# Fitting a minibinder to a PilZ domain-containing protein

Our target is a PilZ domain-containing protein from Myxococcia, possibly just one domain of it.

Target sequence: MQDIRSRKRQRRRYRVTVGPASWFTTDVCSGGFGTELMRVLPVRTVVEGSIHVKGTEVPFAGKVAWARPGEWRLNLRGRMGVHFTRIAPELAQLLDAGGDMSRAV

The site combines strand residues Glu36, Arg68 and Arg79 with a loop running from Pro69 to Arg77. That loop carries charges, Glu71 and Arg73 among them, alongside hydrophobic Leu74 and Leu76.

We start from this 76-residue minibinder: QSRLAELSPAKRRAIRDAMIRAIQESPISESKRQRWVSRLRADESQVPSVYRELLADDDGVAANERFLAGAKKVLQ

A model of the two together, with the target as the first chain:
Amino acid sequence: MQDIRSRKRQRRRYRVTVGPASWFTTDVCSGGFGTELMRVLPVRTVVEGSIHVKGTEVPFAGKVAWARPGEWRLNLRGRMGVHFTRIAPELAQLLDAGGDMSRAV
Amino acid sequence: QSRLAELSPAKRRAIRDAMIRAIQESPISESKRQRWVSRLRADESQVPSVYRELLADDDGVAANERFLAGAKKVLQ
């Protein structure tokens, strides 16, 4: 039986809200998301916020799994990945199905 | 607007050279290496565009990390 957690990341651009900040994902799956930021957060930083998926704002908690700093003095963005530690069950389902929603039949 | 253009000529060259070294020292296919390095040698202003290509390429990750470390030293 295939482990459902063995899921592929989808290149999807969703808005993520963390406090006053808005981030946009570069890739996403039920396990987490990647993003590009001028200032990335340190690995293990706890992130709490919400992600906008298909008209729904869904809360999440996560932790920075990896980070590649950029260089702001050269206007070069970094990248980081966030691993979800808590998500609503509906978010996990939406993210796993997000790329194929139009073909759910 | 690129902040690279705001640096002194010597610093701009040092930044471009740091990227060349990073690419040459990284496990990248020879064809990708040659294309990126030739662009950087021809035009220092290519640094931001090559940076974005390295960031997007699975083989470019190590080069990107090496570049940023070198660039940080130049900018100190």
């Amino acid at each position: 039986m295939q482990d459902i957690r063995s899921r592929k990341r989808q290149r999807r651009r969703y808005r993520v809200t963390v406090g006053p900040a808005s981030w946009f994902t570069t890739d996403v799956c039920s396990g987490g998301f990647g993003t590009e930021l001028m200032r990335v957060l340190p690995v293990r930083t706890v992130v709490e916020g919400s992600i906008h998926v298909k008209g729904t704002e869904v809360p999440f908690a996560g932790k920075v799994a990896w980070a590649r700093p950029g260089e702001w003095r050269l206007n070069l963005r970094g990248r980081m990945g966030v691993h979800f530690t808590r998500i609503a069950p509906e978010l996990a389902q939406l993210l796993d199905a997000g790329g194929d929603m139009s073909r759910a039949v | 607007q690129s902040r690279l253009a705001e640096l002194s000529p010597a610093k701009r060259r040092a930044i471009r050279d740091a990227m060349i070294r990073a690419i040459q020292e990284s496990p990248i296919s020879e064809s990708k290496r040659q294309r990126w390095v030739s662009r950087l040698r021809a035009d220092e202003s290519q640094v931001p565009s090559v940076y974005r290509e390295l960031l997007a390429d699975d083989d470019g990750v190590a080069a990107n990390e090496r570049f940023l470390a070198g660039a940080k030293k130049v900018l100190q």

Nothing here is measured: both the structures and the effects on binding come from a model. Each step mutates the best design so far, which we call the parent.

## Where helices 3 and 4 meet the site

We begin with I15M/L68I. The predicted call: no difference. Binder Met15, in helix 1, still rests on target Leu74, and binder Ile68, in helix 4, on target Gly70. Both swaps stay hydrophobic and seem to do the same job. We keep the parent.

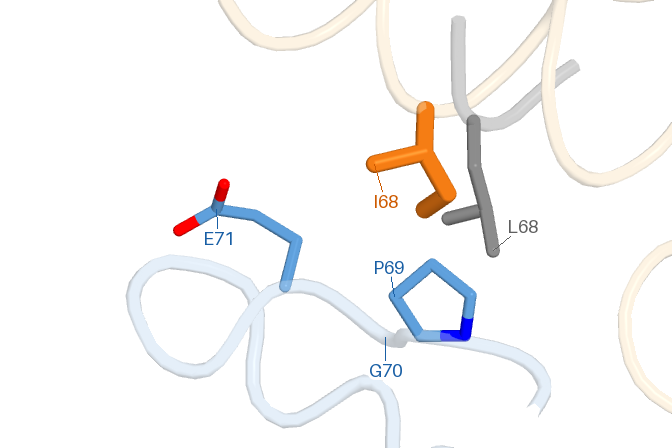
L68I beside target Pro69, Gly70 and Glu71, with the old side chain gray, the new one orange and target residues blue. In every panel, a dashed line is a polar contact in that particular model; only those that persist from model to model count as bonds in the text.

What E65P/L68A produces is far weaker predicted binding. The model cannot place this variant reliably. Binder Glu65 has no stable contact to lose, but proline may disrupt helix 4, while alanine removes most of the side chain that covers target Gly70. Either could be responsible.

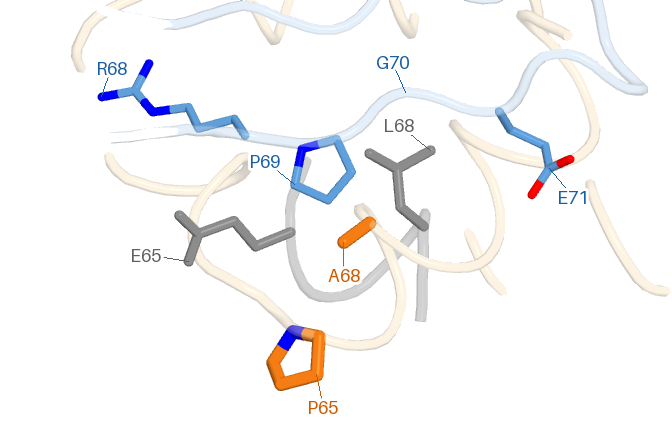
L68A and E65P, laid onto the parent's pose, near target Arg68, Pro69, Gly70 and Glu71.

So here's the deal with L55V: it is expected to bind better. In helix 3, the binder's leucine leans on target Arg79. Valine keeps that contact, adds packing against target Arg68 and hydrogen-bonds to it through the backbone. Binder Asp58 also gains a salt bridge to that arginine, and binder Tyr51 packs against target Arg77. Perhaps the shorter side chain lets the surfaces settle closer. This becomes the parent.

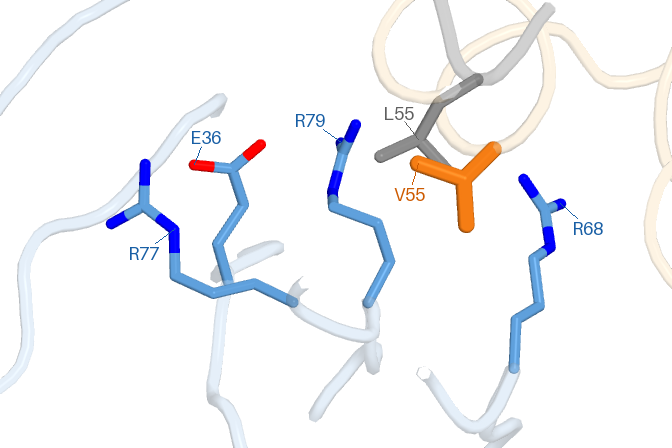
L55V with target Glu36, Arg68, Arg77 and Arg79.

By the model's reckoning, D57S binds as well as the parent. Aspartate or serine, this binder loop residue only grazes target Arg68, so its charge seems to matter little. Binder Tyr51 loses its hold on target Arg77 without apparent cost. The parent stays.

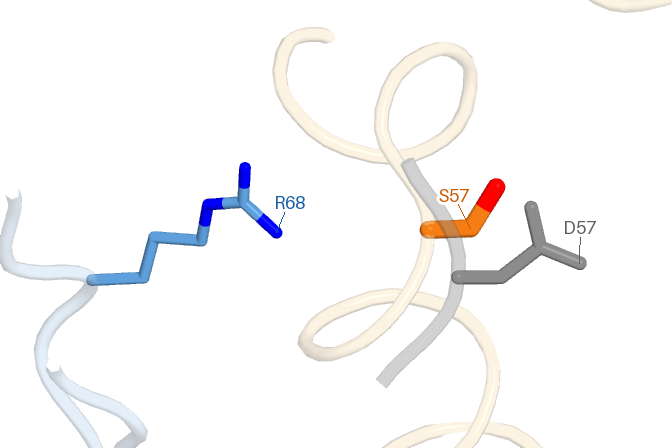
D57S near target Arg68.

## Helix 4 along the target loop

Next, F67Y/L75Y. The predicted call: much worse. Binder Phe67 packs against target Leu76, whereas tyrosine merely brushes target Glu71 and Leu74. Binder Leu75 spans target Glu71, Arg73 and Leu74, and its replacement keeps only Arg73. Binder Ile15 lets go of target Leu74 too. Despite new contacts elsewhere, the larger, more polar side chains appear to fit poorly.

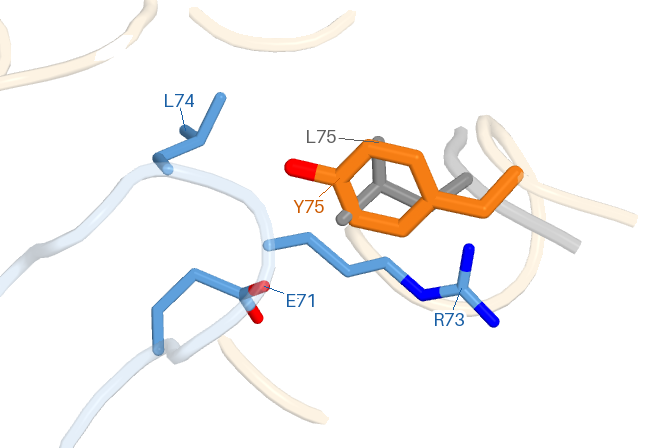
L75Y with target Glu71, Arg73 and Leu74.

With N64H/K72D, what we get is tighter predicted binding. Binder Asn64 hardly reaches target Pro69, but histidine lies against target Arg68 and Pro69 and hydrogen-bonds to the proline's backbone. At binder position 72, a lysine near the like-charged target Arg73 becomes an aspartate that forms a salt bridge with it. Both changes are plausible contributors, and both go into the new parent.

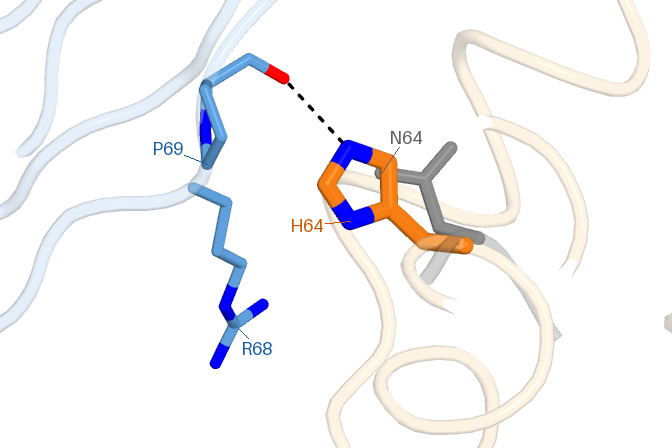
N64H with target Arg68 and Pro69.

Here's the deal with V61S/D72I: the model expects much poorer binding. Binder Val61 packs on target Arg68, and the small, polar serine makes no lasting contact. Isoleucine at binder position 72 cannot form the salt bridge to target Arg73 and only skims target Glu71. We cannot say which loss costs more.

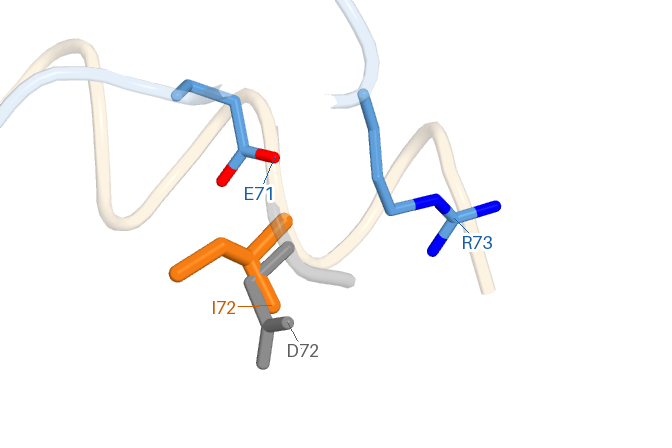
D72I with target Glu71 and Arg73.

As the model reckons it, A62E matches the parent. Neither side chain at this helix 4 position engages the target, so the added charge finds no partner there. Binder Val61 slips off target Arg68 with no evident penalty, and we leave the mutation behind.

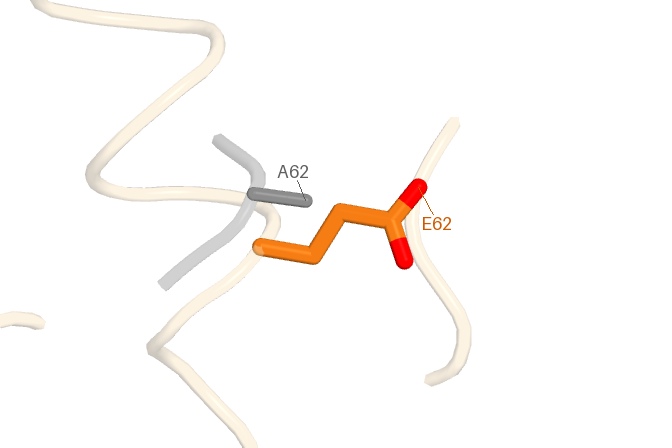
A62E, with no target residue close enough to be drawn.

## Around target Leu74 and Arg68

For I15R/L75M, the predicted call is much worse. Binder Arg15 keeps isoleucine's contact with target Leu74, adds a hydrogen bond to its backbone and reaches target Leu76. But binder Met75 loses target Glu71, binder Arg3 leaves target Leu74 and Asn75, and binder Gln1 loses its backbone hydrogen bond to Asn75. A charge among leucines may cost more than the new contacts repay.

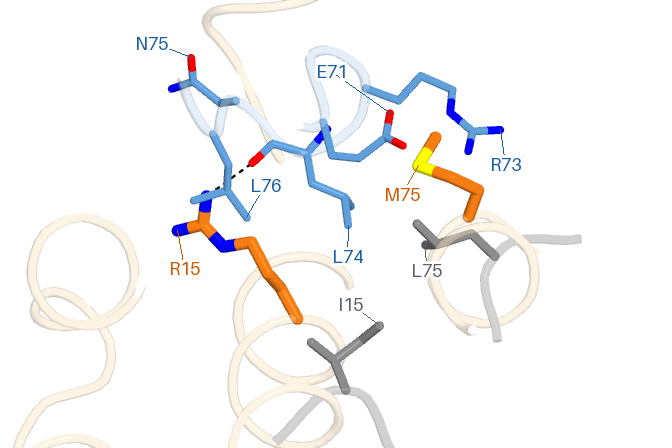
L75M and I15R with target Glu71, Arg73, Leu74, Asn75 and Leu76.

What D58P/L75M produces is weaker predicted binding. Proline at binder position 58 gives up the salt bridge to target Arg68. Binder Met75 again misses target Glu71, and binder Asp72 now sits near that glutamate, where like charges may repel. The mutations' shares remain unresolved.

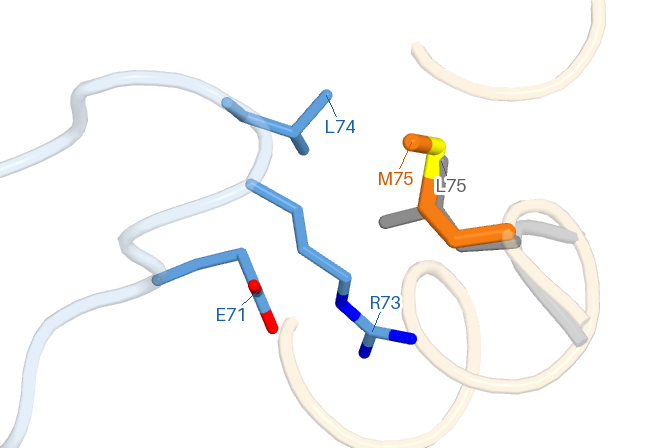
L75M with target Glu71, Arg73 and Leu74.

The deal with R3H is that it should bind about the same, says the model. In the binder's amino-terminal loop, histidine packs against target Arg73, Leu74 and Asn75 just as arginine does, suggesting that this contact needs no full positive charge. The parent stays.

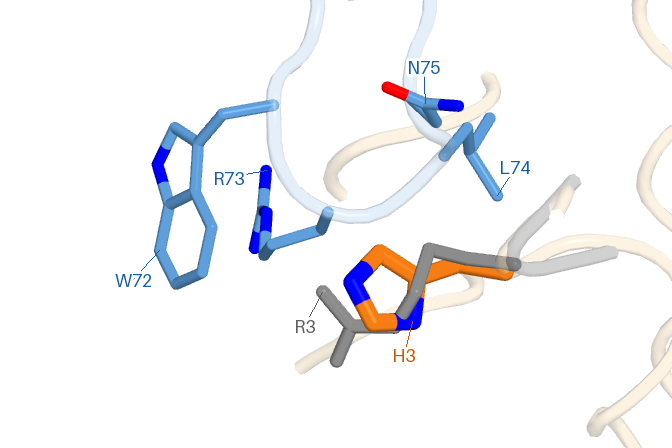
R3H with target Trp72, Arg73, Leu74 and Asn75.

By the model's reckoning, D57I is also level with the parent, and we pass it over. Like aspartate and serine, isoleucine at this binder position scarcely meets target Arg68, which probably explains why such different side chains are interchangeable.

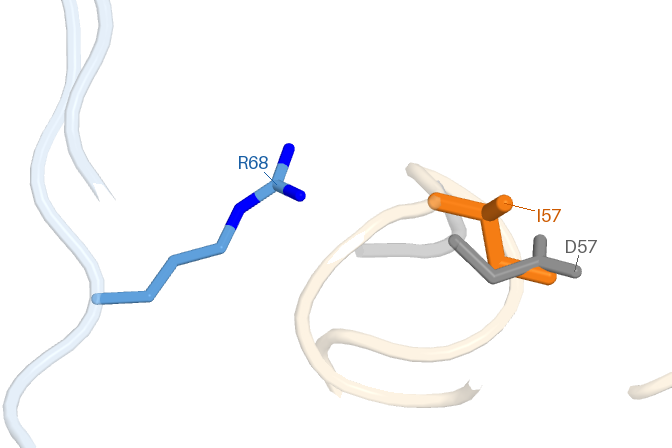
D57I near target Arg68.

## Helix 3 and the far end of helix 4

Now R52F/L68Q. The predicted call: much worse. Binder Phe52 packs on target Glu36, which arginine only grazes in this parent. Binder Gln68 trades leucine's packing on target Pro69 for hydrogen bonds to the backbone of target Pro69 and Gly70. Meanwhile, binder Val55 stops packing on target Arg68, binder Phe67 leaves target Leu76, and binder Tyr51 loses its hydrogen bond to target Arg77. The gains seem to come at the expense of the wider fit.

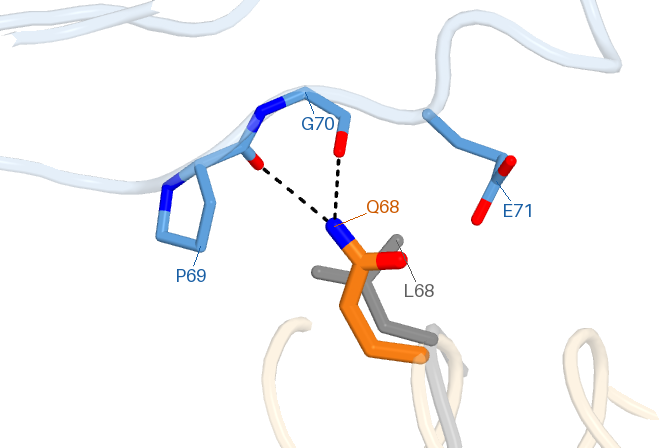
L68Q with target Pro69, Gly70 and Glu71.

What V55A yields is weaker predicted binding. Binder Val55 holds target Arg68 and Arg79, and alanine hardly reaches either. Binder Asp58 loses its salt bridge to target Arg68, and binder His64 its packing there. Since valine also outdoes leucine, this spot appears to want an intermediate size.

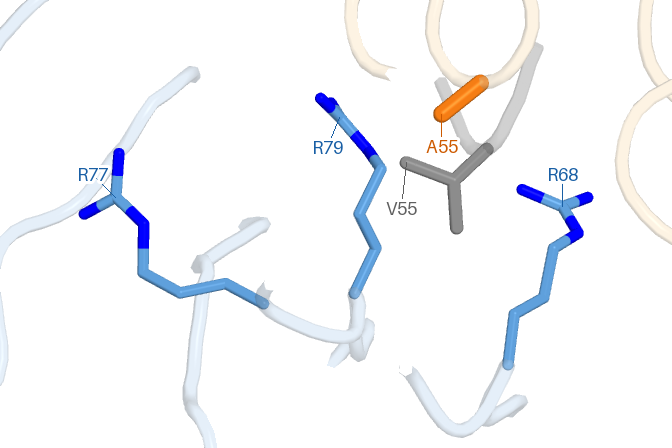
V55A with target Arg68, Arg77 and Arg79.

Here's the deal with L75Y on its own: it is expected to bind worse. The binder's tyrosine keeps target Arg73 and Leu74 but drops Glu71, and binder Phe67 comes away from target Leu76. Binder Arg3 gains a backbone hydrogen bond to target Leu74, evidently not enough. The ring may be too bulky to let helix 4 sit as before.

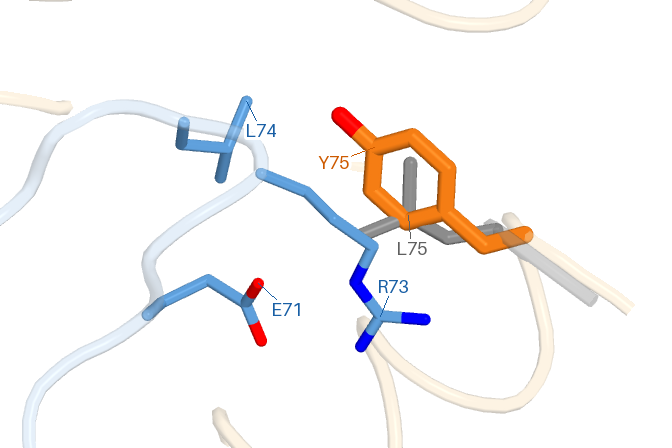
L75Y with target Glu71, Arg73 and Leu74.

## The binder's contacts with target Leu74 and Leu76

In the model's estimation, R3I/L7M is as good a binder as the parent. Binder Ile3 keeps target Leu74 and Asn75 but loses Arg73, while binder Met7 turns a glancing touch on target Leu74 into packing. Binder Gln1 loses its hydrogen bond to target Asn75. Gains and losses may cancel, and the parent stays.

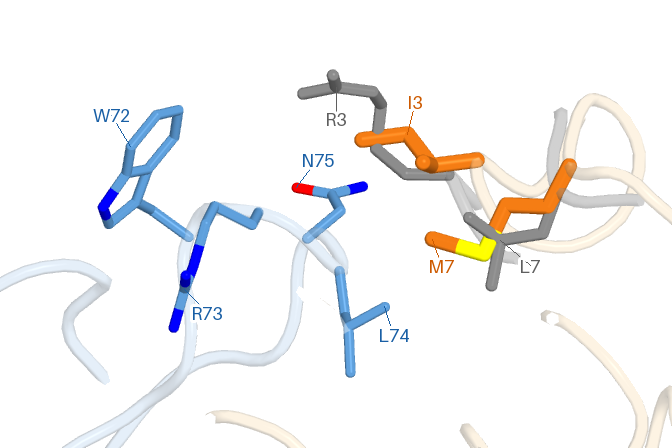
R3I and L7M with target Trp72, Arg73, Leu74 and Asn75.

Then L4V/F67N. The predicted call: far worse. No trustworthy pose emerges. Binder Leu4 only brushes target Leu74, whereas binder Phe67 packs on target Leu76. Replacing that ring with a small amide is the likelier cause, though it is not tested alone.

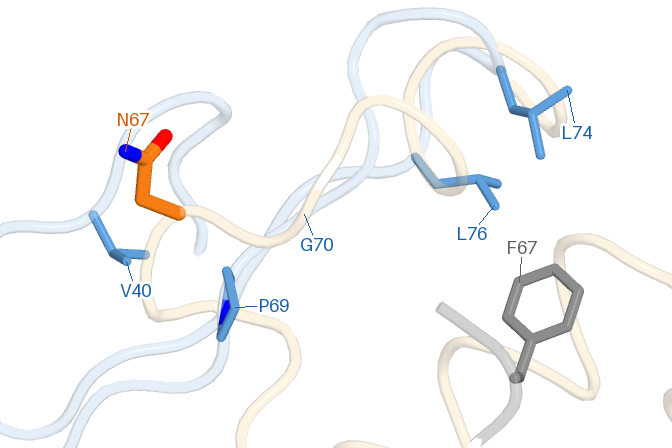
F67N, laid onto the parent's pose, with target Val40, Pro69, Gly70, Leu74 and Leu76.

What D43S/Y51F produces is tighter predicted binding. Binder loop position 43 has no stable target contact either way. Binder Tyr51 hydrogen-bonds to the backbone of target Pro69 and Arg77; phenylalanine gives up those bonds, keeps target Leu76 and adds packing on Gly70. Binder Ala56 gains target Arg79, while binder His64 loses its packing on target Pro69. A nonpolar ring may sit more snugly here, but the credit belongs to the pair, which we carry forward.

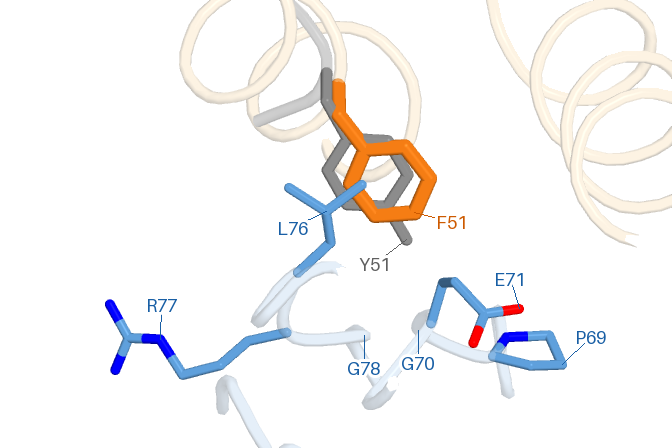
Y51F with target Pro69, Gly70, Glu71, Leu76, Arg77 and Gly78.

And the deal with I15E/D58E: the model expects far poorer binding. It finds no convincing pose. Glutamate at binder position 15 puts a charge where isoleucine meets target Leu74. At binder position 58 it keeps the charge but lengthens the side chain that pairs with target Arg68. The first looks more disruptive, but that is an inference.

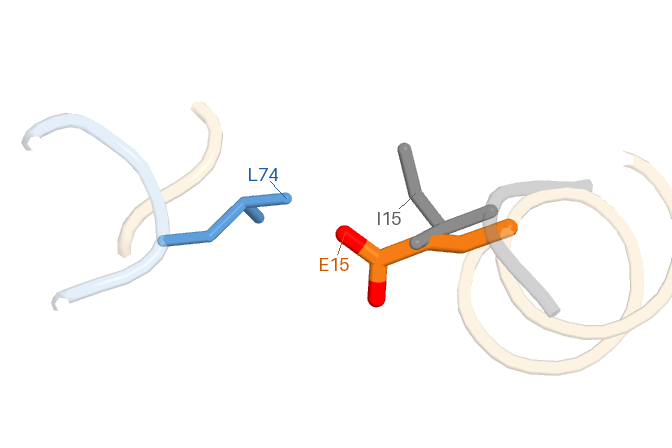
I15E, laid onto the parent's pose, near target Leu74.

## The interface as a whole

The best design carries D43S/Y51F/L55V/N64H/K72D. It is predicted to bind far better than the start, and the model is confident of its interface.

Final sequence: QSRLAELSPAKRRAIRDAMIRAIQESPISESKRQRWVSRLRASESQVPSVFRELVADDDGVAAHERFLAGADKVLQ

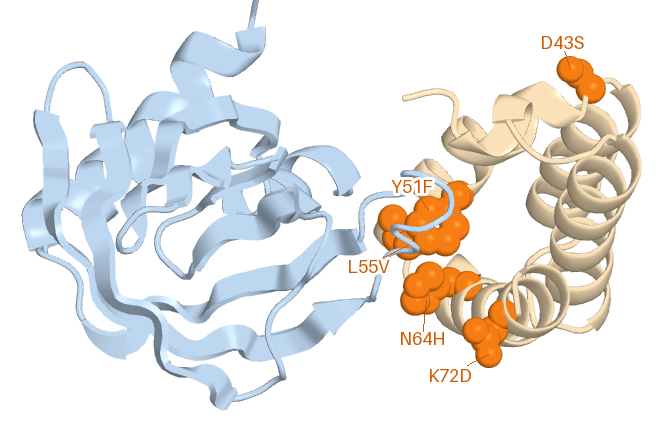
The whole final complex, with the target pale blue, the binder pale orange and the side chains that differ from the start as orange spheres.

So what does this target want? Along its loop, the predictions favor hydrophobic binder side chains: Ile15 on Leu74, Phe51 and Phe67 on Leu76, Leu68 on Pro69, and Leu75 across Glu71, Arg73 and Leu74.

At the target's Arg68 and Arg79, they favor a compact valine at binder position 55, with binder Val61 and His64 also against Arg68. They favor complementary charges too: binder Asp58 with target Arg68, binder Asp72 with target Arg73 and, in the final model, binder Arg52 with target Glu36. Binder positions 3, 57 and 62 tolerate the substitutions tried.

The predictions argue against alanine at binder position 55 and tyrosine at 75. On the less direct evidence of paired mutations, they also discourage charge at 15, polar groups at 67 and 68, methionine at 75, proline in helix 4 and removal of either salt-bridging aspartate. Throughout, an added hydrogen bond is no guarantee of better predicted binding when the surrounding packing suffers.